Designing a minibinder against a DUF2200 family protein

The target was a DUF2200 family protein from Bacillota.

Target sequence: MTSNERVYNYTFSSIYKNYVNKVERKDKPVEQLDALLKWLTELNDNELAEYKQNNATLREFFEAAPMNPRRKEIKGVVCGVRVEDIEDPLMQEIRYMDKIVDELARGKNFENIFR

Starting binder sequence: MSPKEKKEIKAVIVVLKEQLEAAKKGESYSFLKVLERLAKLGVFDEKALQQAASVLDASPKELEAEIKKYKALQ

Co-folded model of the target and the binder:
Amino acid sequence: MTSNERVYNYTFSSIYKNYVNKVERKDKPVEQLDALLKWLTELNDNELAEYKQNNATLREFFEAAPMNPRRKEIKGVVCGVRVEDIEDPLMQEIRYMDKIVDELARGKNFENIFR
Amino acid sequence: MSPKEKKEIKAVIVVLKEQLEAAKKGESYSFLKVLERLAKLGVFDEKALQQAASVLDASPKELEAEIKKYKALQ
Repeated sequence: MTSNERVYNYTFSSIYKNYVNKVERKDKPVEQLDALLKWLTELNDNELAEYKQNNATLREFFEAAPMNPRRKEIKGVVCGVRVEDIEDPLMQEIRYMDKIVDELARGKNFENIFR
Repeated sequence: MSPKEKKEIKAVIVVLKEQLEAAKKGESYSFLKVLERLAKLGVFDEKALQQAASVLDASPKELEAEIKKYKALQ
């Protein structure tokens, strides 16, 4: 098992809970987190709600979601890595998600997080 | 302490030090990055993950204190 496989096999529902904690610690509303996730993935409310509670892995989640083509305009560093330079497609999708959640938690103007 | 536990504590310290360096630069360090980094160090257990993620995006002083705590276990 490669190190990337450990990440890809982690569940979206667990990551979502960690994201809720992250944004709430910074006094950001969960509604803004959900809006960004729907923008990124093009999932509707019912689809996202299902993933919040099921056992889909990150690989399954990103393979199923339509994904907004504008996500490719997300640039910059998160966790010491420039997201536009990531070569592994699945890891890049994961880092796009990390990046916009980080922007929300750090107080970037909400309207400017959407690309 | 078993050899497995020693390896896990060493990996937690490595990842906490990476978080400290990020914090000094004003940069974030995500839960998914902790997961990735532990896996690259050969550590897959949930306890080590929760230990290394216990102080995500904390101040440098808080991260230094957490590192000191785990170093004392070595």

Nothing here was measured in an experiment: structures and binding outcomes alike are computational predictions.

The first candidate changed the binder by G26→E/L49→R/D57→Y. Once these changes were made, the predicted interaction was severely undermined. In the starting binder, the backbone of G26 hydrogen-bonded to target R106, L49 rested against target Y10, and D57 formed a salt bridge with target K22. The altered binder could not be placed reliably, and no single change could be blamed. The starting sequence remained the template, meaning the best design so far, on which each new candidate was built.

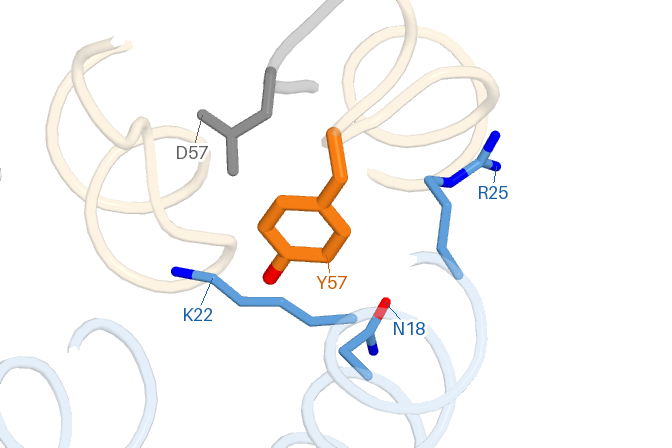
The binder's D57→Y change, with the old side chain in gray, the new one in orange, and target N18, K22 and R25 in blue. Only one of the repeated predictions is pictured each time, with dashes for its possible hydrogen bonds; only those that persist from model to model count as bonds in the text.

For E27→K, the prediction was reduced affinity. In a binder loop, E27 had only grazed target R106, and lysine found no lasting partner. The binder shifted, and its neighboring S28 lost a hydrogen bond to R106. A positive charge may have been unwelcome so near that arginine. The change was dropped.

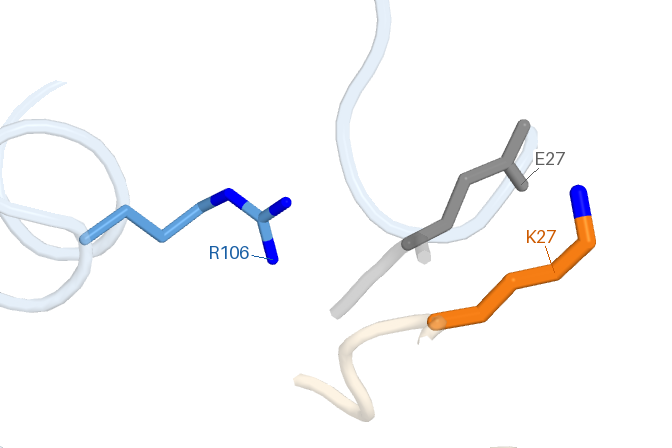
Binder E27→K with target R106.

The sequence containing L32→Q was predicted to bind far more loosely and was discarded. L32, in the binder's second helix, had leaned on target I15, whereas glutamine left the binding arrangement uncertain. A polar amide was probably a poor substitute for leucine against a hydrophobic surface.

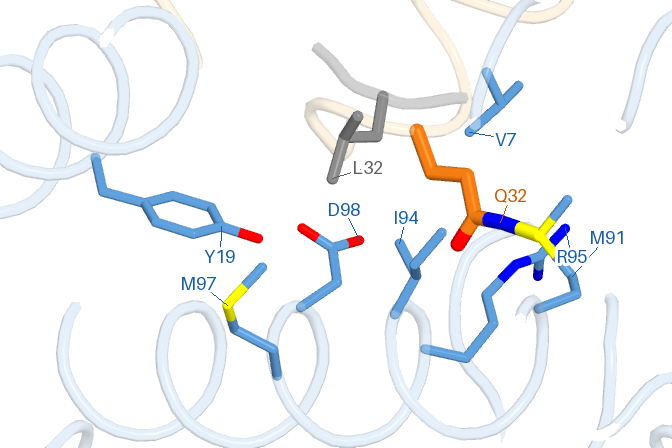
Binder L32→Q among target residues including V7, M91, I94 and R95.

In the model, F31→Y rendered the binder much less sticky toward the target. F31, also in the second helix, had touched target Y10, I15 and N18. Tyrosine kept I15 and N18 and hydrogen-bonded to the latter, but lost Y10. The binder moved, breaking the bond from its G26 to target R106. The added hydroxyl may have favored a poorer overall placement, and the template stayed as it was.

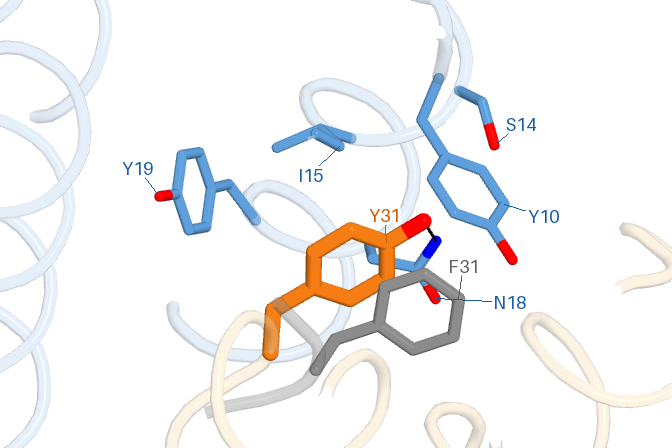
Binder F31→Y with target Y10, S14, I15, N18 and Y19.

Introducing A39→E lowered predicted binding. Like alanine, the glutamate in the second helix lay against target S3 and R6, and it added a salt bridge to R6. However, the binder shifted, separating its L35 from target R6 and its K40 from target S3. The new charge pair apparently did not repay the rearrangement, and alanine was retained.

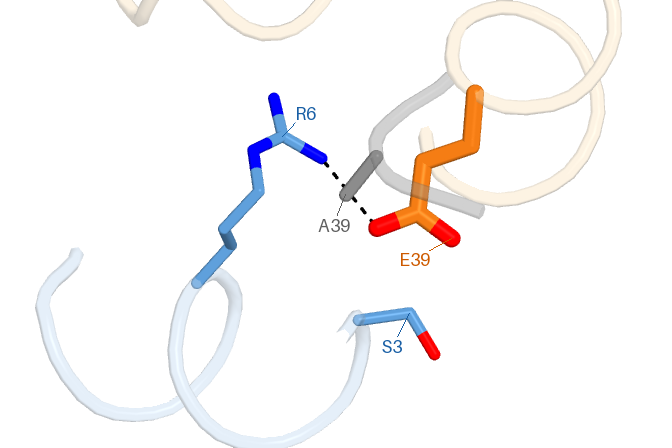
Binder A39→E with target S3 and R6.

Once L35→F was made, the modelled interaction was weakened. From the second helix, leucine had contacted target R6, V7 and Y10. Phenylalanine traded Y10 for target S3, and the repositioned binder lost the bond between its G26 and target R106. The larger ring may have fitted poorly beside Y10. It was not kept.

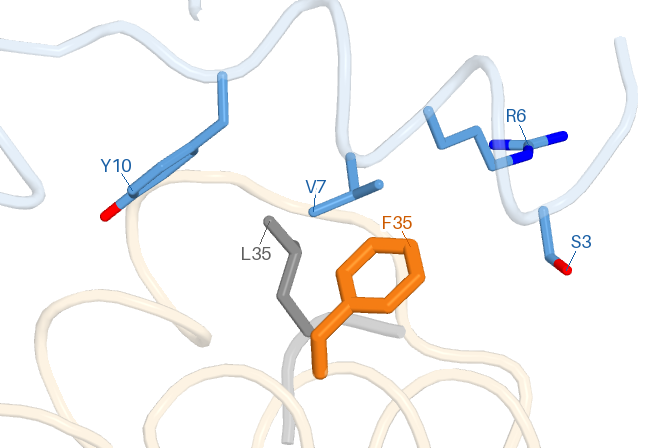
Binder L35→F with target S3, R6, V7 and Y10.

The computed verdict on F31→R was roughly neutral for affinity. Arginine still lay along target I15 and N18, as its long hydrocarbon stem allows, and it hydrogen-bonded to target Y10. Elsewhere, binder S28 gained a backbone hydrogen bond with target C79, while binder E46 lost its links to target R6 and Y10. Gains and losses seemed to cancel, and the template kept phenylalanine.

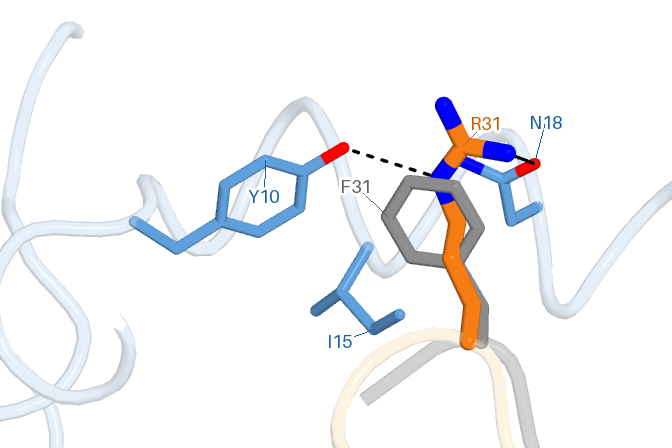
Binder F31→R with target Y10, I15 and N18.

The sequence containing L49→F bound the target more tightly in the prediction. Leucine in the binder's third helix had reached target Y10, whereas phenylalanine spanned both Y10 and I15. The binder settled differently: its F31 left target Y10 and N18 for Y19 and D98, and its L32 moved from target I15 to V7. The broader ring probably covered this hydrophobic patch better. This candidate became the template.

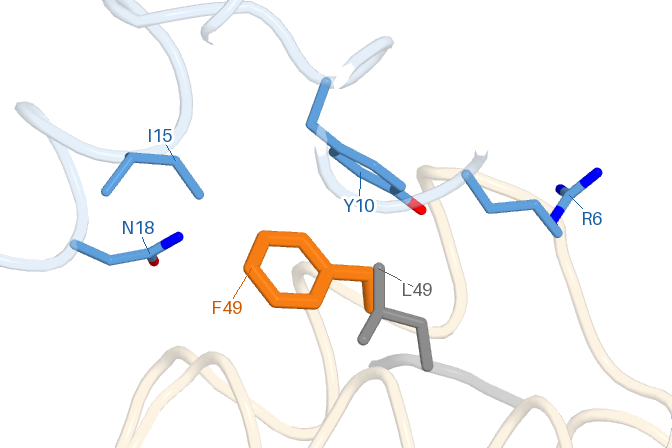
Binder L49→F with target R6, Y10, I15 and N18.

L32→F made the binder far less sticky, according to the calculation. In the new template, leucine nestled against target V7, I94 and R95. Phenylalanine kept those neighbors and added target M91 and D98, so the contacts alone did not explain the loss. Perhaps the rigid ring suited the space less well than branched leucine, which stayed in place.

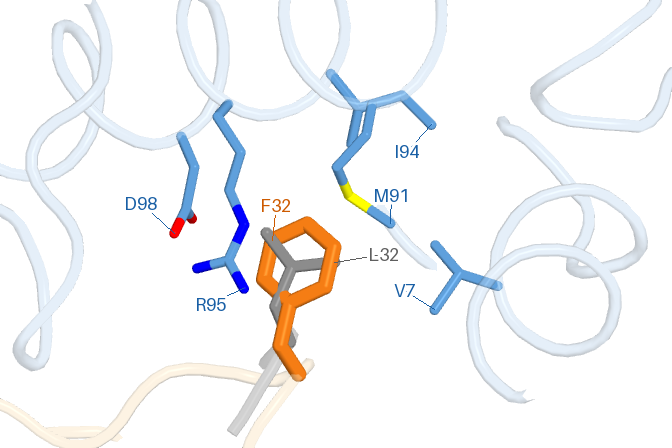
Binder L32→F with target V7, M91, I94, R95 and D98.

Introducing F31→W raised the expected binding. Phenylalanine had been touching target I15, Y19 and D98. Tryptophan held on to I15 and Y19, reached target V7, L58 and I94, and hydrogen-bonded to Y19 and D98. Its indole offers a broad nonpolar face together with a hydrogen-bond donor, which plausibly suited a hydrophobic pocket with polar groups nearby. W31 joined F49 in the template.

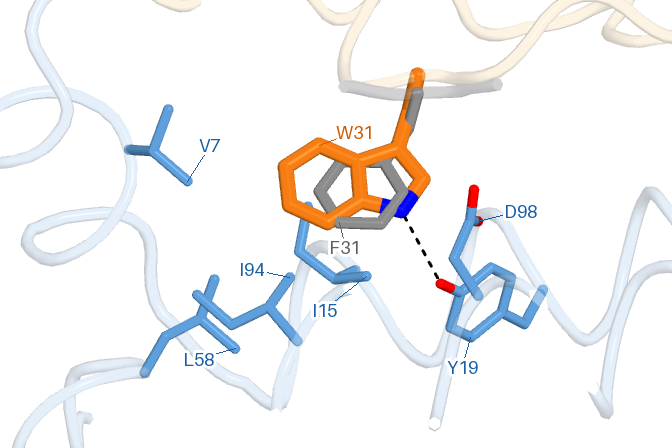
Binder F31→W with target V7, I15, Y19, L58, I94 and D98.

With S28→R in place, the predicted interaction was greatly weakened. The loop serine had hydrogen-bonded to target D102 and R106. Arginine formed a salt bridge with D102 and touched target V78, but gave up R106 and brought its positive charge close to target K22. The bonds from binder G26 to target R106 and from binder S30 to target D98 also disappeared. Bulk and repulsion probably disturbed the loop's fit, and the change was rejected.

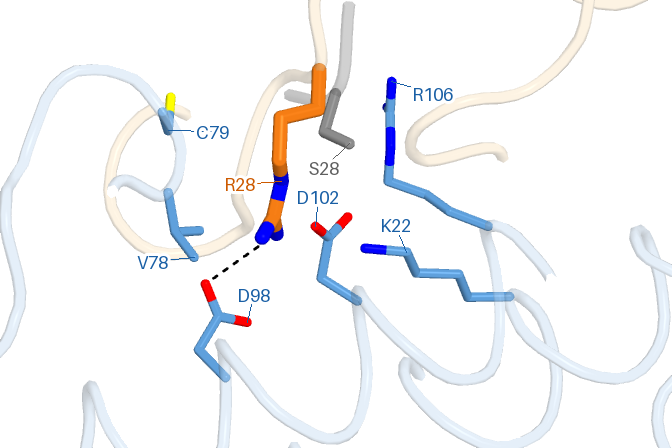
Binder S28→R among target residues including K22, V78, D102 and R106.

For F44→Y, the predicted effect on affinity was about neutral. Either ring at this loop position lay against target R6, although tyrosine lacked the backbone hydrogen bond to it. The backbone bonds from binder L35 and E36 to target T2 were lost too, suggesting that these links mattered little. The template was unchanged.

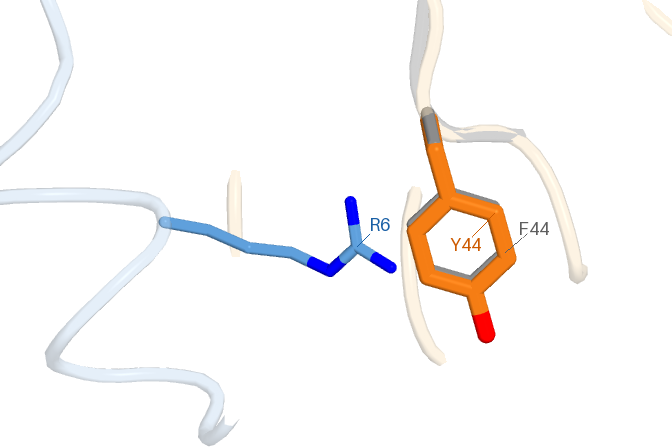
Binder F44→Y with target R6.

The sequence containing W31→Y/S54→E/D57→W was computed to bind more loosely and was set aside. Tyrosine kept target I15 and Y19 but turned toward N18 and K22, abandoning tryptophan's contacts with V7, L58 and I94. In the third helix, E54 made a salt bridge with target R25, where serine had made a backbone hydrogen bond. In the following loop, W57 rested on target K22 and A105 without aspartate's salt bridge. The binder also shifted. Withdrawing from the pocket was a plausible cost, but the effects could not be separated.

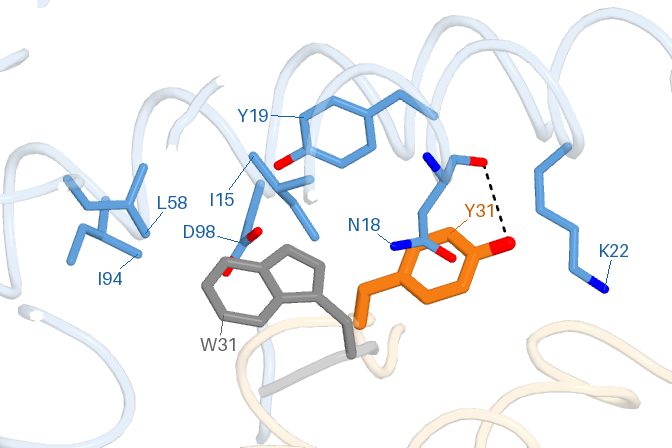
Binder W31→Y among target residues including I15, N18, Y19, K22, L58 and I94.

Together, L35→D/R37→M/S54→N rendered the modelled binder stickier. L35 had touched target Y10 and made a backbone bond to target T2. Aspartate lay against target R6 and Y10, forming a salt bridge with the arginine and a hydrogen bond with the tyrosine. Position 37, in the second helix, had no persistent target contact before or after, and N54 kept serine's backbone bond to target R25. Binder W31 gained contact with target Y10 but lost its hydrogen bond to target D98. D35 offered the most visible explanation, though it was never tried alone. All three changes entered the template.

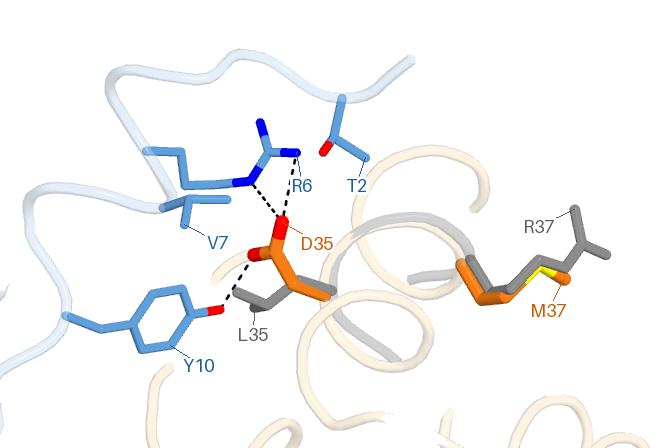
Binder L35→D/R37→M with target T2, R6, V7 and Y10.

Introducing F44→M left predicted binding essentially intact. Methionine leaned on target R6 just as phenylalanine had, suggesting that this contact did not require an aromatic ring. The template kept F44.

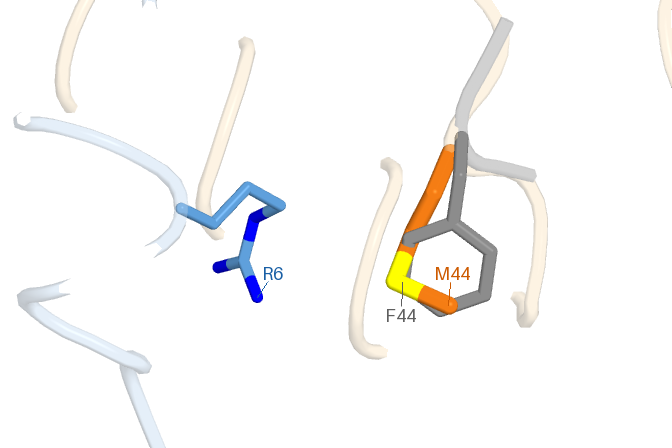
Binder F44→M with target R6.

Once N54→H was made, the computed interaction remained much as in the template. Both residues hydrogen-bonded to target R25 through the binder's backbone, which probably explained the indifference to the side chain. Histidine was not adopted.

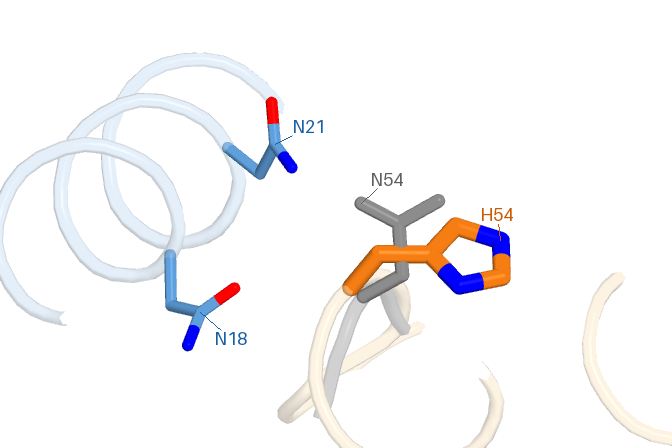
Binder N54→H with target N18 and N21.

For S28→W/E36→L/A53→T, the prediction was sharply reduced affinity. Tryptophan lay against target R106 but lost serine's hydrogen bonds to target D102 and R106, and binder G26 let go of R106 too. E36 had lacked a stable partner, and its replacement only brushed target R6. In the third helix, T53 hydrogen-bonded to target N18, which alanine had scarcely reached. Given the result of S28→R, disruption of the loop was the likeliest cause, although the other changes may have contributed. None was kept.

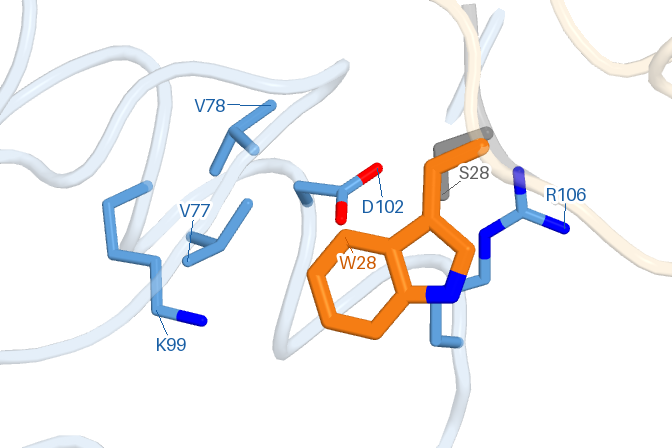
Binder S28→W with target V77, V78, K99, D102 and R106.

The sequence containing N54→R was predicted to bind about as tightly as the template. The backbone hydrogen bond to target R25 survived despite the longer, charged side chain, again suggesting a tolerant position. Asparagine stayed.

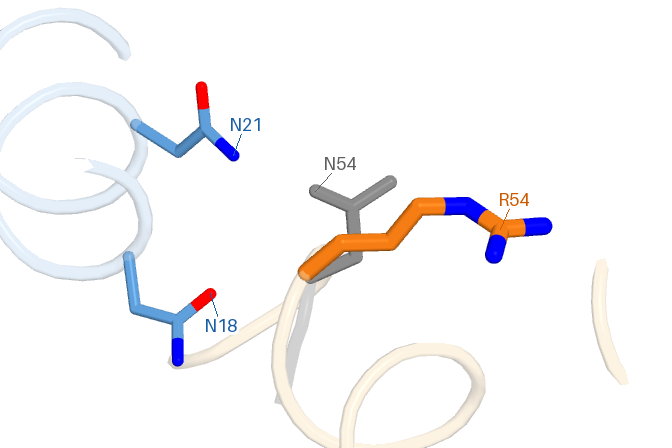
Binder N54→R with target N18 and N21.

The best design overall carried F31→W/L35→D/R37→M/L49→F/S54→N. It was predicted to bind far better than the starting sequence, with a confidently modelled interface.

Final binder sequence: MSPKEKKEIKAVIVVLKEQLEAAKKGESYSWLKVDEMLAKLGVFDEKAFQQAANVLDASPKELEAEIKKYKALQ

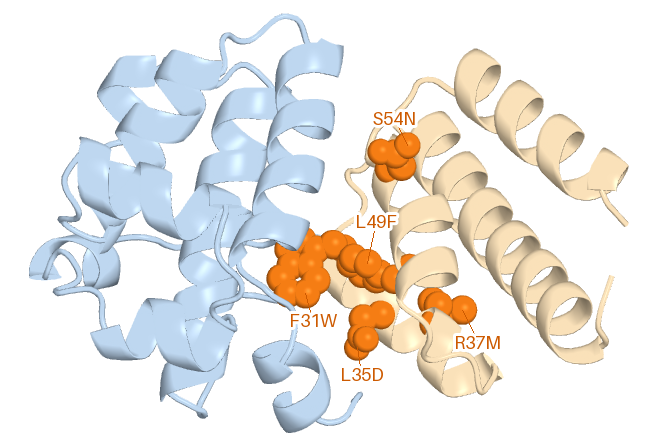
The whole final complex, with the target in pale blue, the binder in pale orange, and side chains that differ from the start as orange spheres.

Against this target, the predictions favored a hydrophobic center built from binder positions 31, 32 and 49. Tryptophan did best at 31, reaching target V7, Y10, I15, Y19, L58 and I94, while both candidates with tyrosine there fared worse. Phenylalanine at 49 covered target Y10 and I15. Position 32 favored leucine against target V7, I94 and R95, with both polar glutamine and bulkier phenylalanine doing much worse.

Around that center, the predictions favored well-placed polar groups. Small serine at binder position 28 bonded to target D102 and R106, supported by the bonds from binder G26 to target R106 and binder S30 to target D98. Aspartate at 35 complemented target R6 and Y10, though its benefit was seen only alongside other changes. Binder D57 paired with target K22 and was likewise never changed alone. Positions 44 and 54 were more forgiving, accepting tyrosine or methionine at the former and histidine or arginine at the latter.

The predictions argued against bulky residues at binder position 28, lysine at 27 and phenylalanine at 35. They also cautioned against adding a salt bridge or hydrogen bond at the expense of the surrounding fit, particularly that of the binder loop facing target D102 and R106.